# Editing an antibody against the putative polyketide synthase PksL

The target is the putative polyketide synthase PksL from Streptomyces: MSGTAQGVTPQEITPEAVENWLVEQIAQRTLLPPATVSVHLCFDEFDIDSADSLVITTALAHWLGFEVDPRALVRYPTIRSLAGHLAGLRRQVTTGGIPVHG

The starting antibody Fv, numbered sequentially along each chain: VH: QVQLVQSGAEVKKPGASVKVSCKASGYNFGTGPISWVRQAPGQGIEWMGWIDGDDDETNYAQKVQGRVTMTTDRSTSTAYMDLRSLRSDDTAVYYCARSVIEFQFPGGPITSEFVWGQGTTVTVSS VL: DVVMTQSPLSLPVTLGQPASISCRSSQSLVPLKKHQRRNWFQQRPGQSPRRLIYKVSKRLSGVPDRFSGSGSGTDFTLKISRVEAEDVGFYYCMQSQGEPRTFGGGTKVEIK

Modelled complex:
């Protein structure tokens, strides 16, 4: 499981899992080795265009089970910050559907 | 709008330390790195490093490695740069800065603007 | 560290005439796709720097079209097609491809 975002089951999606998935997507679209993709680099520094962004956010929405607002890239401008935010939203969505006492 | 407001000017003697603050507003503090740069009189701009407020990860330029510590305080939305063992060639204006991502139009390409603090003059003299 | 060398260091220009500033990096910062992360900053007297150009040739919003960037490999150029009085100040190239990010030594543009 660790080291690849694709194939992660819907039970638990950790910040690390989202982070690794994003690294792989960025590496693939920019033709960089994954090890060189910095999670601290702002998204505009990567050589990705709006079509890439749309594909990535659409795939994220499918995987995470909720719509991803593209403006989240403004509020969470790095892979590290976006991954943490999205994993947190995923937990809220999953926990909100499961009663605490039930 | 993102704003970065820095602490006031400092005069120090060689061997002392200085801690410059950078108070941020207009965004979710700690999301993405804050960079620190300096500009000595009559010289170009020198990048010193960054701290990512998400996880306090730092990256320091080799030239200042070992003498600089960058930290954040989320409760006050403030970043700090502490430079130790000051030398006369550390005399400079120090800036904090960060990128602010923008969409050029809805669904369009992303760009960034580099938002700077107003600068903090540090003078190191005997 | 990647060294960025600018020339000239001082550039006196006549109003309305073109200006050209060169920047050379000590190593090629390929092999990213087709983009090199080369930036140009303007610092007017008494002001903080502002970015004019990113990714070699792309202007930020609000930057006049008289500013253009070009180059590849290790050699990069900022051009001002018609210098105006407000263009006086220092200009810096910067690479953000590798860590640490590094700036050129600057070019002072002034009206002669």
């Amino acid at each position: 499981m660790s080291g690849t975002a694709q194939g992660v089951t819907p039970q638990e999606i950790t910040p690390e899992a989202v982070e690794n998935w994003l690294v792989e997507q960025i590496a693939q679209r920019t033709l960089l080795p994954p090890a060189t993709v910095s999670v601290h680099l702002c998204f505009d520094e990567f050589d990705i265009d709006s079509a890439d962004s749309l594909v990535i956010t659409t795939a994220l929405a499918h995987w995470l089970g909720f719509e991803v607002d593209p403006r989240a890239l403004v509020r969470y401008p790095t892979i590290r910050s976006l991954a943490g935010h999205l994993a947190g939203l995923r937990r809220q969505v999953t926990t909100g559907g499961i009663p605490v006492h039930g | 709008q993102v704003q970065l407001v820095q602490s006031g000017a400092e005069v120090k003697k060689p061997g002392a330390s200085v801690k410059v603050s950078c108070k941020a507003s207009g965004y979710n503090f700690g999301t993405g790195p804050i960079s620190w740069v300096r500009q000595a009189p009559g010289q170009g701009i020198e990048w010193m490093g960054w701290i990512d407020g998400d996880d306090d990860e730092t990256n320091y330029a080799q030239k200042v490695q070992g003498r600089v510590t960058m930290t954040t305080d989320r409760s006050t939305s403030t970043a700090y740069m502490d430079l130790r063992s000051l030398r006369s060639d550390d005399t400079a204006v120090y800036y904090c800065a960060r990128s602010v991502i923008e969409f050029q139009f809805p669904g369009g390409p992303i760009t960034s603007e580099f938002v700077w603090g107003q600068g903090t003059t540090v003078t190191v003299s005997s | 560290d990647v060294v960025m060398t600018q020339s000239p260091l001082s550039l006196p220009v006549t109003l309305g005439q073109p200006a050209s500033i060169s920047c050379r990096s000590s190593q090629s910062l390929v092999p990213l796709k087709k983009h090199q992360r080369r930036n140009w900053f303007q610092q007017r007297p008494g002001q903080s720097p502002r970015r004019l150009i990113y990714k070699v040739s792309k202007r930020l919003s609000g930057v006049p079209d008289r500013f253009s960037g070009s180059g590849s490999g290790t050699d990069f150029t900022l051009k001002i097609s018609r210098v105006e009085a407000e263009d006086v100040g220092f200009y810096y190239c910067m690479q953000s491809q590798g860590e640490p990010r590094t700036f050129g030594g600057g070019t002072k543009v002034e009206i002669k």

All structures and binding effects here are computed, not measured.

## 1. What do heavy-chain D52N and I101K do with light-chain R37L?

This mutant is predicted to bind far more weakly than the starting design. No reliable pose emerges. Originally, heavy-chain Asp52 hydrogen-bonds to the target's His40, light-chain Arg37 bonds to its Glu45 backbone, and heavy-chain Ile101 rests on its Cys42, Phe43, Val74 and Pro77. Lysine probably suits that greasy patch poorly, though any of the edits could be responsible.

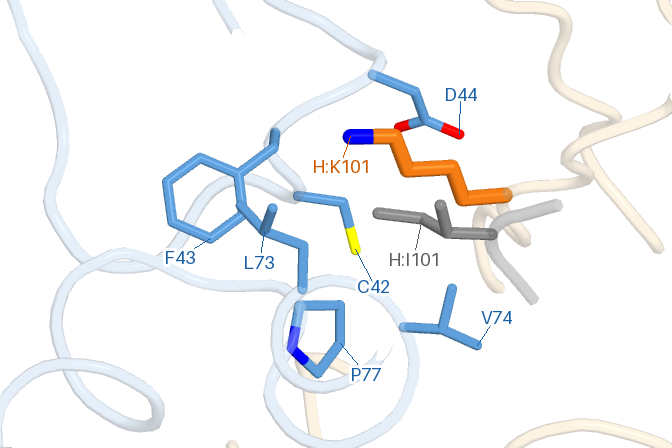
Heavy-chain I101K near target Phe43, Val74 and Pro77, with the old side chain gray, the new orange and target residues blue. These views use one predicted model apiece and draw its polar contacts as dashes; the text counts only contacts that most of the models share.

## 2. How do light-chain R37Y and S96A fare?

The pair is predicted to bind more weakly. Tyr37, in CDR-L1, bonds to the target backbone from Glu45 to Asp47, while Ala96 loses serine's hydrogen bond to Glu45. Tyrosine's wider reach may not repay losing that bond and a positive charge beside an acidic stretch.

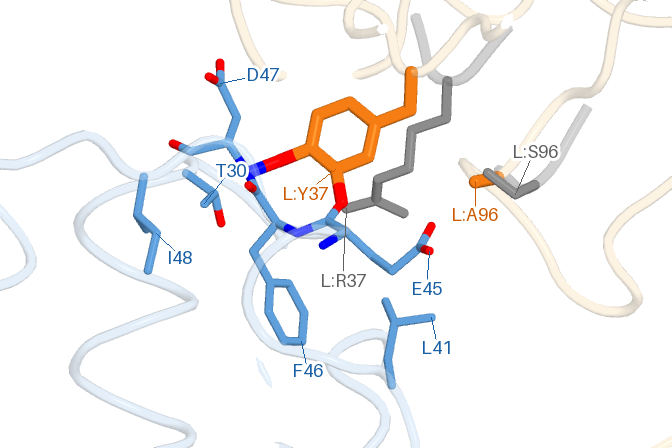
Light-chain R37Y and S96A with target Glu45, Phe46 and Asp47.

## 3. What about heavy-chain I101L and P109Q, in CDR-H3?

This mutant is predicted to bind more tightly and becomes the best design so far, carrying both edits forward. Leu101 keeps isoleucine's hydrophobic partners and adds the target's Asp44. Gln109 hydrogen-bonds to the target's Ile48 backbone, where proline only grazed Ser50. Either change could outweigh the contacts lost elsewhere.

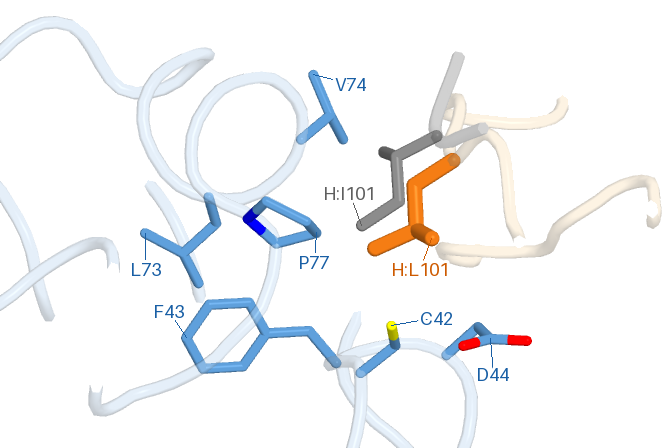
Heavy-chain I101L with target Cys42, Phe43, Asp44, Val74 and Pro77.

## 4. What happens when heavy-chain G32T and D52N accompany light-chain R37L?

Predicted binding is far weaker than for the best design so far. The pose is unresolved. Threonine adds bulk where CDR-H1 glycine skimmed the target's Pro77, Thr78 and Ser81. D52N and R37L, which each remove a charged hydrogen-bonding group, also appeared in mutant 1, so suspicion falls on that pair.

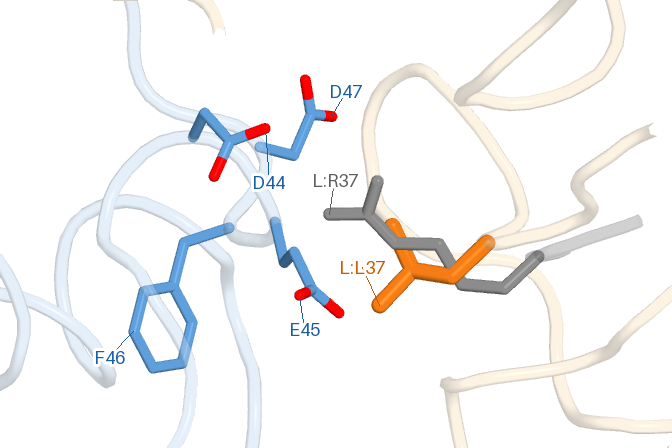
Light-chain R37L beside target Asp44, Glu45 and Phe46.

## 5. What comes of heavy-chain P33V and F103V?

They are predicted to bind far more weakly. Val33 gains contact with the target's His40. In CDR-H3, however, Phe103 covered the target's Asp49, Ser50, Ser53, Arg71 and Val74, and valine reaches only Val74. Heavy-chain Gly108 and Gln109 also lose their hydrogen bonds, suggesting that the ring helps seat the loop.

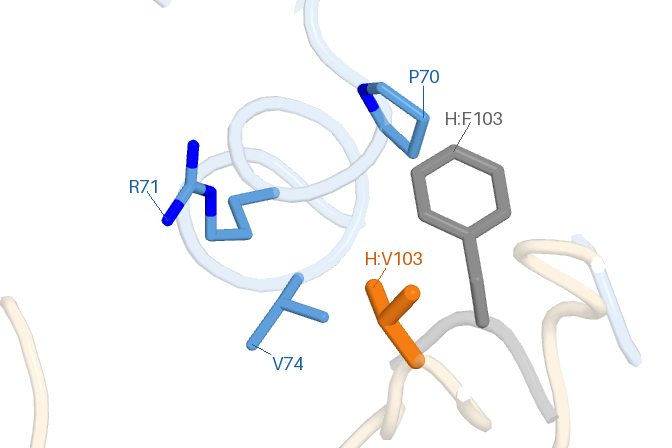
Heavy-chain F103V near target Pro70, Arg71 and Val74, with the old binder laid onto the new pose.

## 6. Where do heavy-chain G108A and S112N lead?

They lead to much weaker predicted binding. Asn112 preserves serine's hydrogen bond to the target's Asp44, but Ala108 loses glycine's backbone bond with the target's Ser50, and heavy-chain Phe103 leaves Ser50 and Ser53. CDR-H3 may need glycine's flexibility here, although the edits are not tested separately.

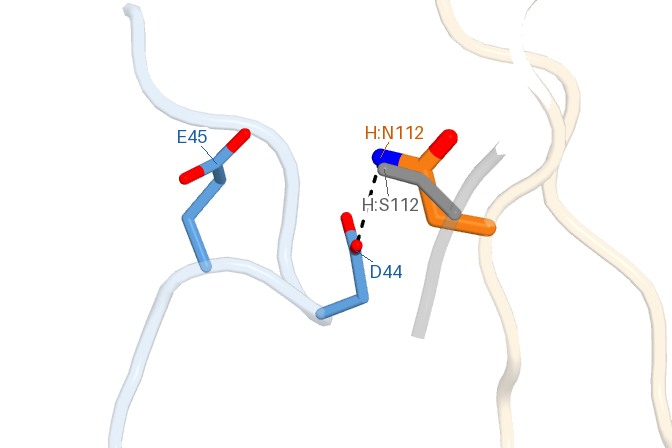
Heavy-chain S112N beside target Asp44 and Glu45.

## 7. How does the design respond to heavy-chain D54Y and S99Y?

It is predicted to bind more weakly. Tyr54 lies against the target's Arg80 and Ser81, as aspartate did. Tyr99 packs against the target's Cys42, which serine only brushed, and bonds to Glu45. Yet the pose shifts, and heavy-chain Leu101 and Phe103 lose some partners, perhaps because of the added bulk.

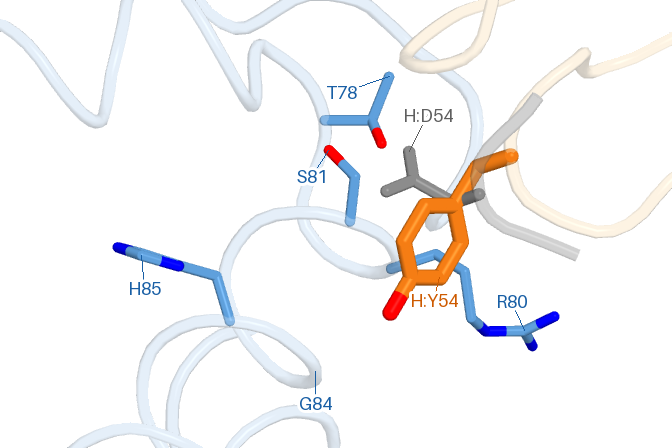
Heavy-chain D54Y near target Arg80 and Ser81.

## 8. And heavy-chain D54A with D55Y, in CDR-H2?

Predicted binding is about unchanged, and the edits are not kept. Ala54 largely withdraws from the target's Arg80 and Ser81, while Tyr55 packs against Arg80 in place of aspartate's salt bridge. Heavy-chain Glu57 takes over that bridge, which may explain the tolerance.

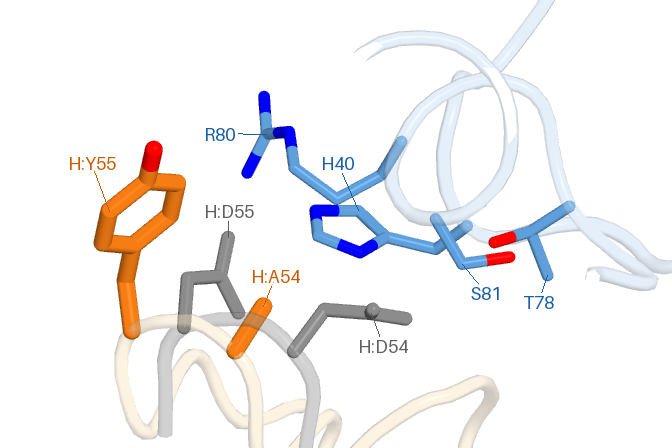
Heavy-chain D54A and D55Y near target Arg80 and Ser81.

## 9. What follows from heavy-chain D52E, E102D and F103H?

The mutant is predicted to bind much more weakly. Glu52 retains the bond to the target's His40, and Asp102 grazes its Val74 as glutamate did. His103 keeps only Val74 of phenylalanine's partners, making this smaller, more polar ring the likeliest cause.

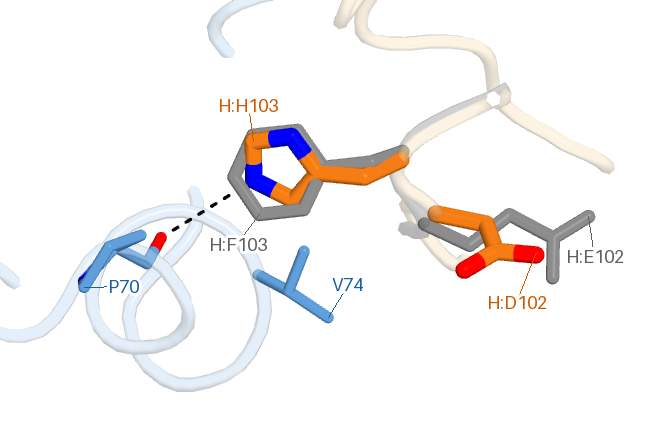
Heavy-chain F103H and E102D near target Pro70 and Val74, with the old binder laid onto the new pose.

## 10. What do heavy-chain F103W, I110N and T111P produce?

Together they give far weaker predicted binding. Without a dependable pose, the reasons are speculative. Ile110 lay against the target's Phe43, Asp44, Ile48 and Leu73, a mostly hydrophobic surface ill suited to asparagine. Tryptophan enlarges the ring at 103, and proline constrains the backbone where threonine skimmed the target's Asp44.

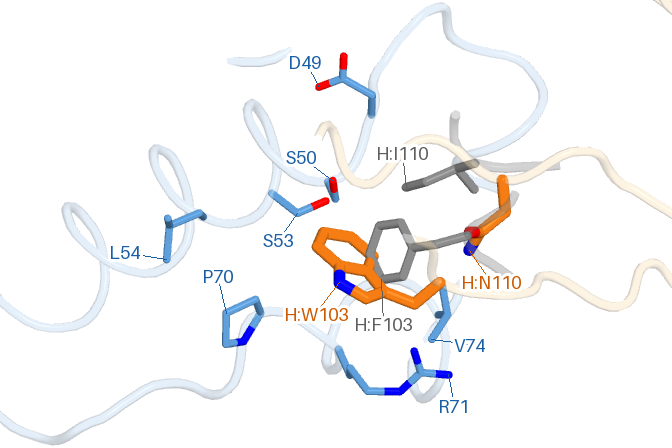
Heavy-chain F103W and I110N near target Ser50, Ser53 and Val74, with the mutant laid onto the earlier design's pose.

## 11. How do light-chain L32K, K34G and R37S compare?

This CDR-L1 mutant is predicted to bind about as tightly, and is not adopted. Positions 32 and 34 make little contact before or after. Ser37 replaces arginine's bonds to the target's Asp44, Glu45 and Phe46 backbone with a bond to Glu45. Arginine is thus dispensable in this combination, perhaps because serine still engages the acid.

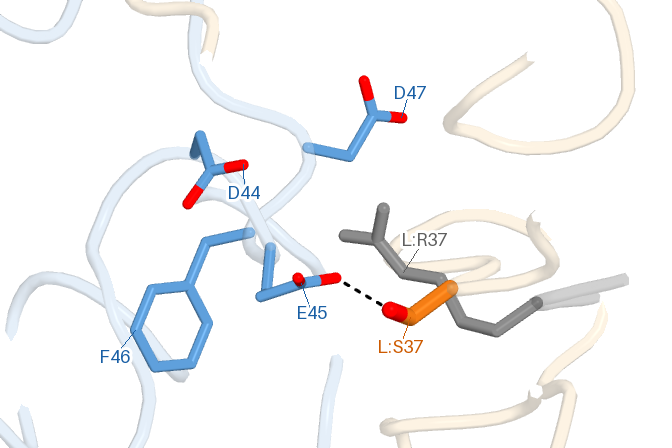
Light-chain R37S beside target Asp44, Glu45 and Phe46.

## 12. What if heavy-chain D55Y is paired with S112R?

The pair is predicted to bind far more weakly. No trustworthy pose appears. Losing Asp55's salt bridge to the target's Arg80 was tolerated in mutant 8, which points toward S112R. Serine bonded closely to the target's Asp44, and arginine may be too large despite its complementary charge.

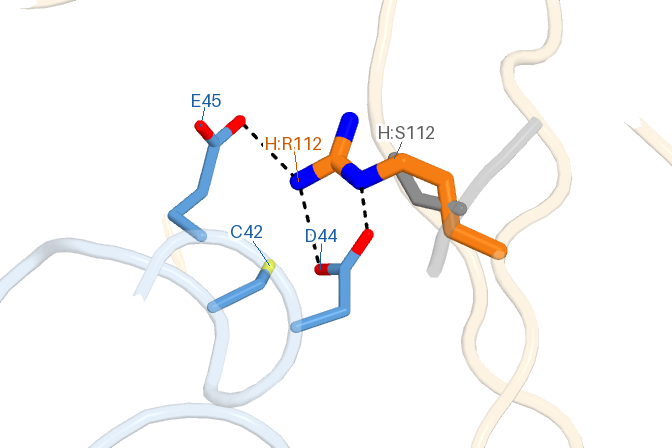
Heavy-chain S112R near target Cys42, Asp44 and Glu45.

## 13. What is the effect of heavy-chain W50R with light-chain R37Y?

Predicted binding weakens. Arg50, in CDR-H2, still touches the target's His40, though without tryptophan's broad aromatic face. Tyr37 packs against the target's Leu32, Leu41, Glu45 and Phe46 but forfeits arginine's backbone bonds. As in mutant 2, extra packing accompanies a decline that either edit could cause.

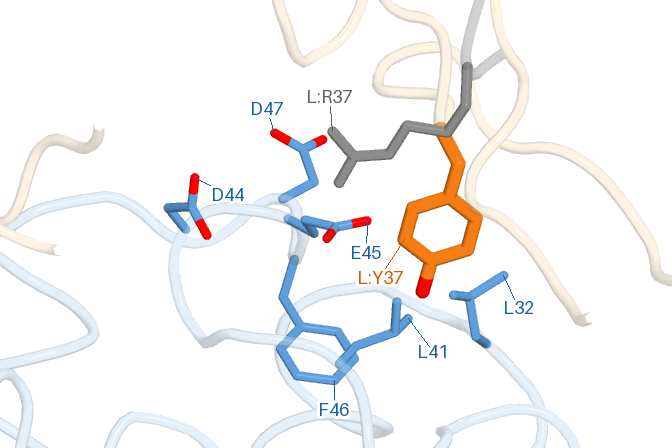
Light-chain R37Y among target Leu32, Leu41, Glu45 and Phe46.

## 14. What do heavy-chain T31I and P33M do in CDR-H1?

They are predicted to weaken binding greatly. Ile31 loses threonine's contact with the target's Tyr76, and Met33 packs against its His40, which proline only brushed. These modest changes hardly explain the drop, though both mutants replacing Pro33 fare badly, so its rigidity may matter.

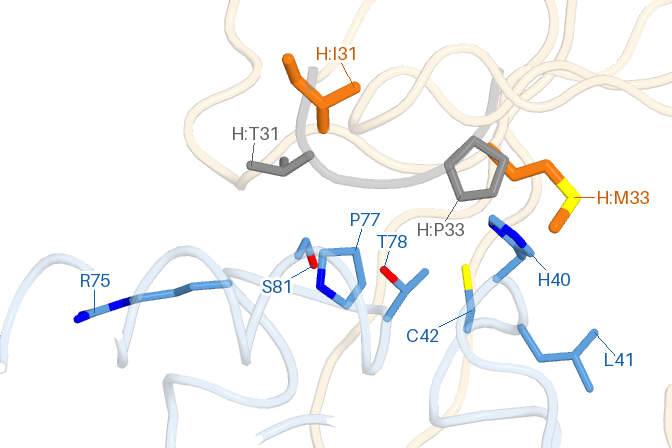
Heavy-chain T31I and P33M near target His40, Pro77 and Ser81.

## 15. How about heavy-chain R98F, S99V and L101I?

This mutant is predicted to bind far more weakly. Its placement is uncertain. The starting design held a pose with Ile101, so that reversion alone seems an unlikely explanation. Arg98 and Ser99 only skimmed the target's Pro77 and Cys42, respectively, and hydrophobic replacements may disturb the base of CDR-H3.

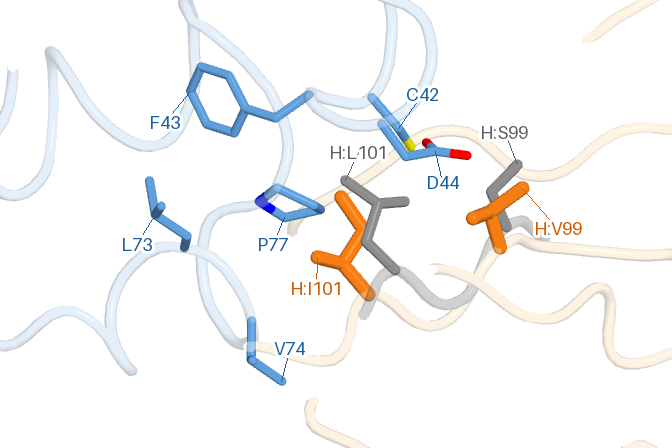
Heavy-chain L101I and S99V near target Cys42, Phe43 and Val74.

## 16. What results from heavy-chain G32F and F103Y with light-chain H35R?

Much weaker binding is predicted. The pose moves, with Phe32 meeting the target's Pro77 while heavy-chain Leu101 loses Pro77 and Phe43. Tyr103 has no lasting contact, nor does Arg35, where histidine brushed the target's Asp47. The bulk at 32 or the new hydroxyl at 103 may dislodge CDR-H3.

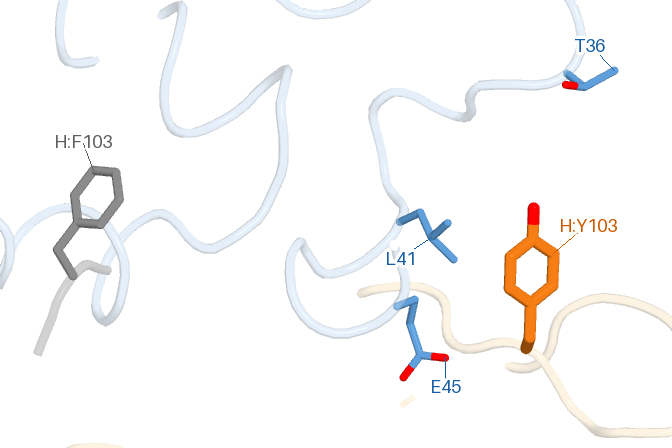
Heavy-chain F103Y with target Thr36, Leu41 and Glu45, with the old binder laid onto the new pose.

## 17. How do heavy-chain F103W and Q109E fare with light-chain R37S?

The mutant is predicted to bind more weakly. Trp103 trades phenylalanine's partners for the target's Pro70, and Glu109 loses the bond to its Ile48 backbone. Ser37 retains a bond to the target's Glu45 backbone. Since mutant 11 tolerated R37S, the heavy-chain edits look more responsible, perhaps through poor fit and added negative charge near an acidic surface.

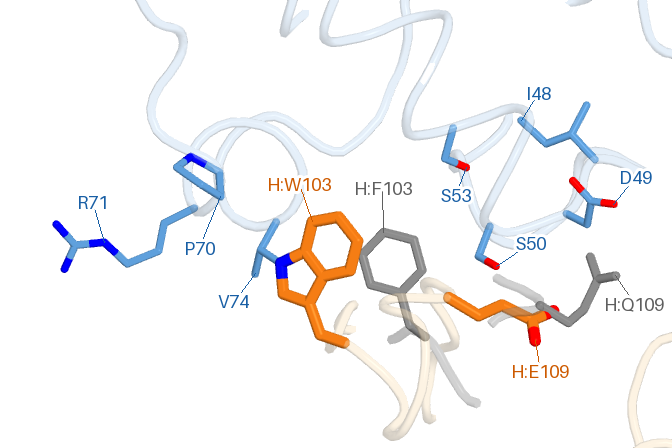
Heavy-chain F103W and Q109E near target Ile48, Ser50 and Pro70.

## 18. What do light-chain L29P, K34G and P100S bring?

This mutant is predicted to bind more tightly, and all three edits are kept. None of the new residues touches the target steadily, and among the old ones only Lys34 grazed its Thr30 and Leu31. Light-chain Glu99 gains a hydrogen bond to the target's Ser38, while heavy-chain Gln109 and light-chain Arg37 each lose a backbone bond. The proline and glycine changes may reshape CDR-L1 and CDR-L3, but no single edit can be credited.

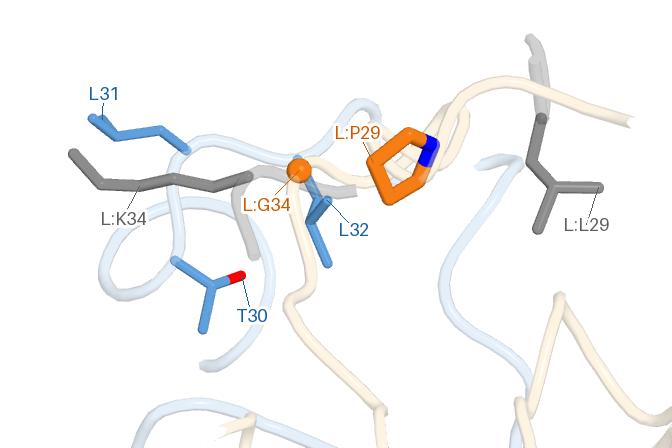
Light-chain K34G and L29P near target Thr30, Leu31 and Leu32.

## What does this target want from a binder?

Mutant 18 is the best design overall, combining heavy-chain I101L and P109Q with light-chain L29P, K34G and P100S. It is predicted to bind far more tightly than the start, with a confidently modelled interface.

Its sequence is: VH: QVQLVQSGAEVKKPGASVKVSCKASGYNFGTGPISWVRQAPGQGIEWMGWIDGDDDETNYAQKVQGRVTMTTDRSTSTAYMDLRSLRSDDTAVYYCARSVLEFQFPGGQITSEFVWGQGTTVTVSS VL: DVVMTQSPLSLPVTLGQPASISCRSSQSPVPLKGHQRRNWFQQRPGQSPRRLIYKVSKRLSGVPDRFSGSGSGTDFTLKISRVEAEDVGFYYCMQSQGESRTFGGGTKVEIK

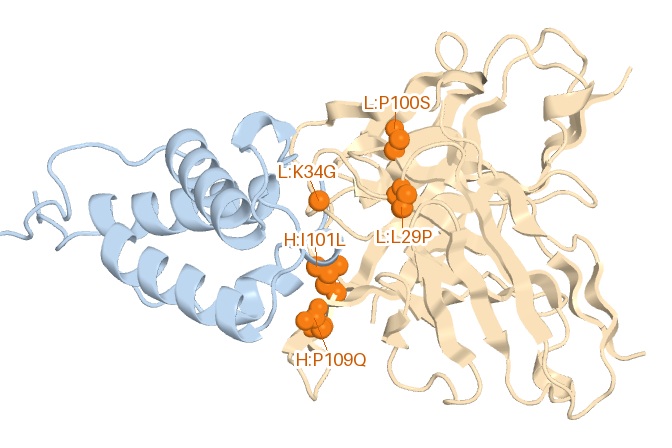
The final complex, with the target pale blue, the binder pale orange and side chains differing from the start as orange spheres.

The predictions favor a hydrophobic CDR-H3. Heavy-chain Leu101 and Ile110 cover the target's patch around Phe43, and Phe103 spans its Ser50, Ser53, Arg71 and Val74. Every mutant replacing that phenylalanine does worse, though always alongside other edits. Small residues appear to suit heavy-chain 108 and 112, where glycine and serine bond to the target's Ser50 and Asp44.

Around this core, the predictions favor complementary polar groups. Heavy-chain Trp50 and Asp52 meet the target's His40, while heavy-chain Asp55 and Glu102 pair with its Arg80 and Arg71. Light-chain Arg37 and Arg101 pair with the target's Glu45, Lys55 with its Asp47, and Glu99 bonds to its Ser38. Heavy-chain 54 and 55 and light-chain 37 allow some substitution.

The predictions discourage charged or polar residues on the hydrophobic patch, added bulk at heavy-chain 32, 99 or 112, replacing heavy-chain Pro33, and combining heavy-chain D52N with light-chain R37L. New contacts seem to be worth little if CDR-H3 loses its hold.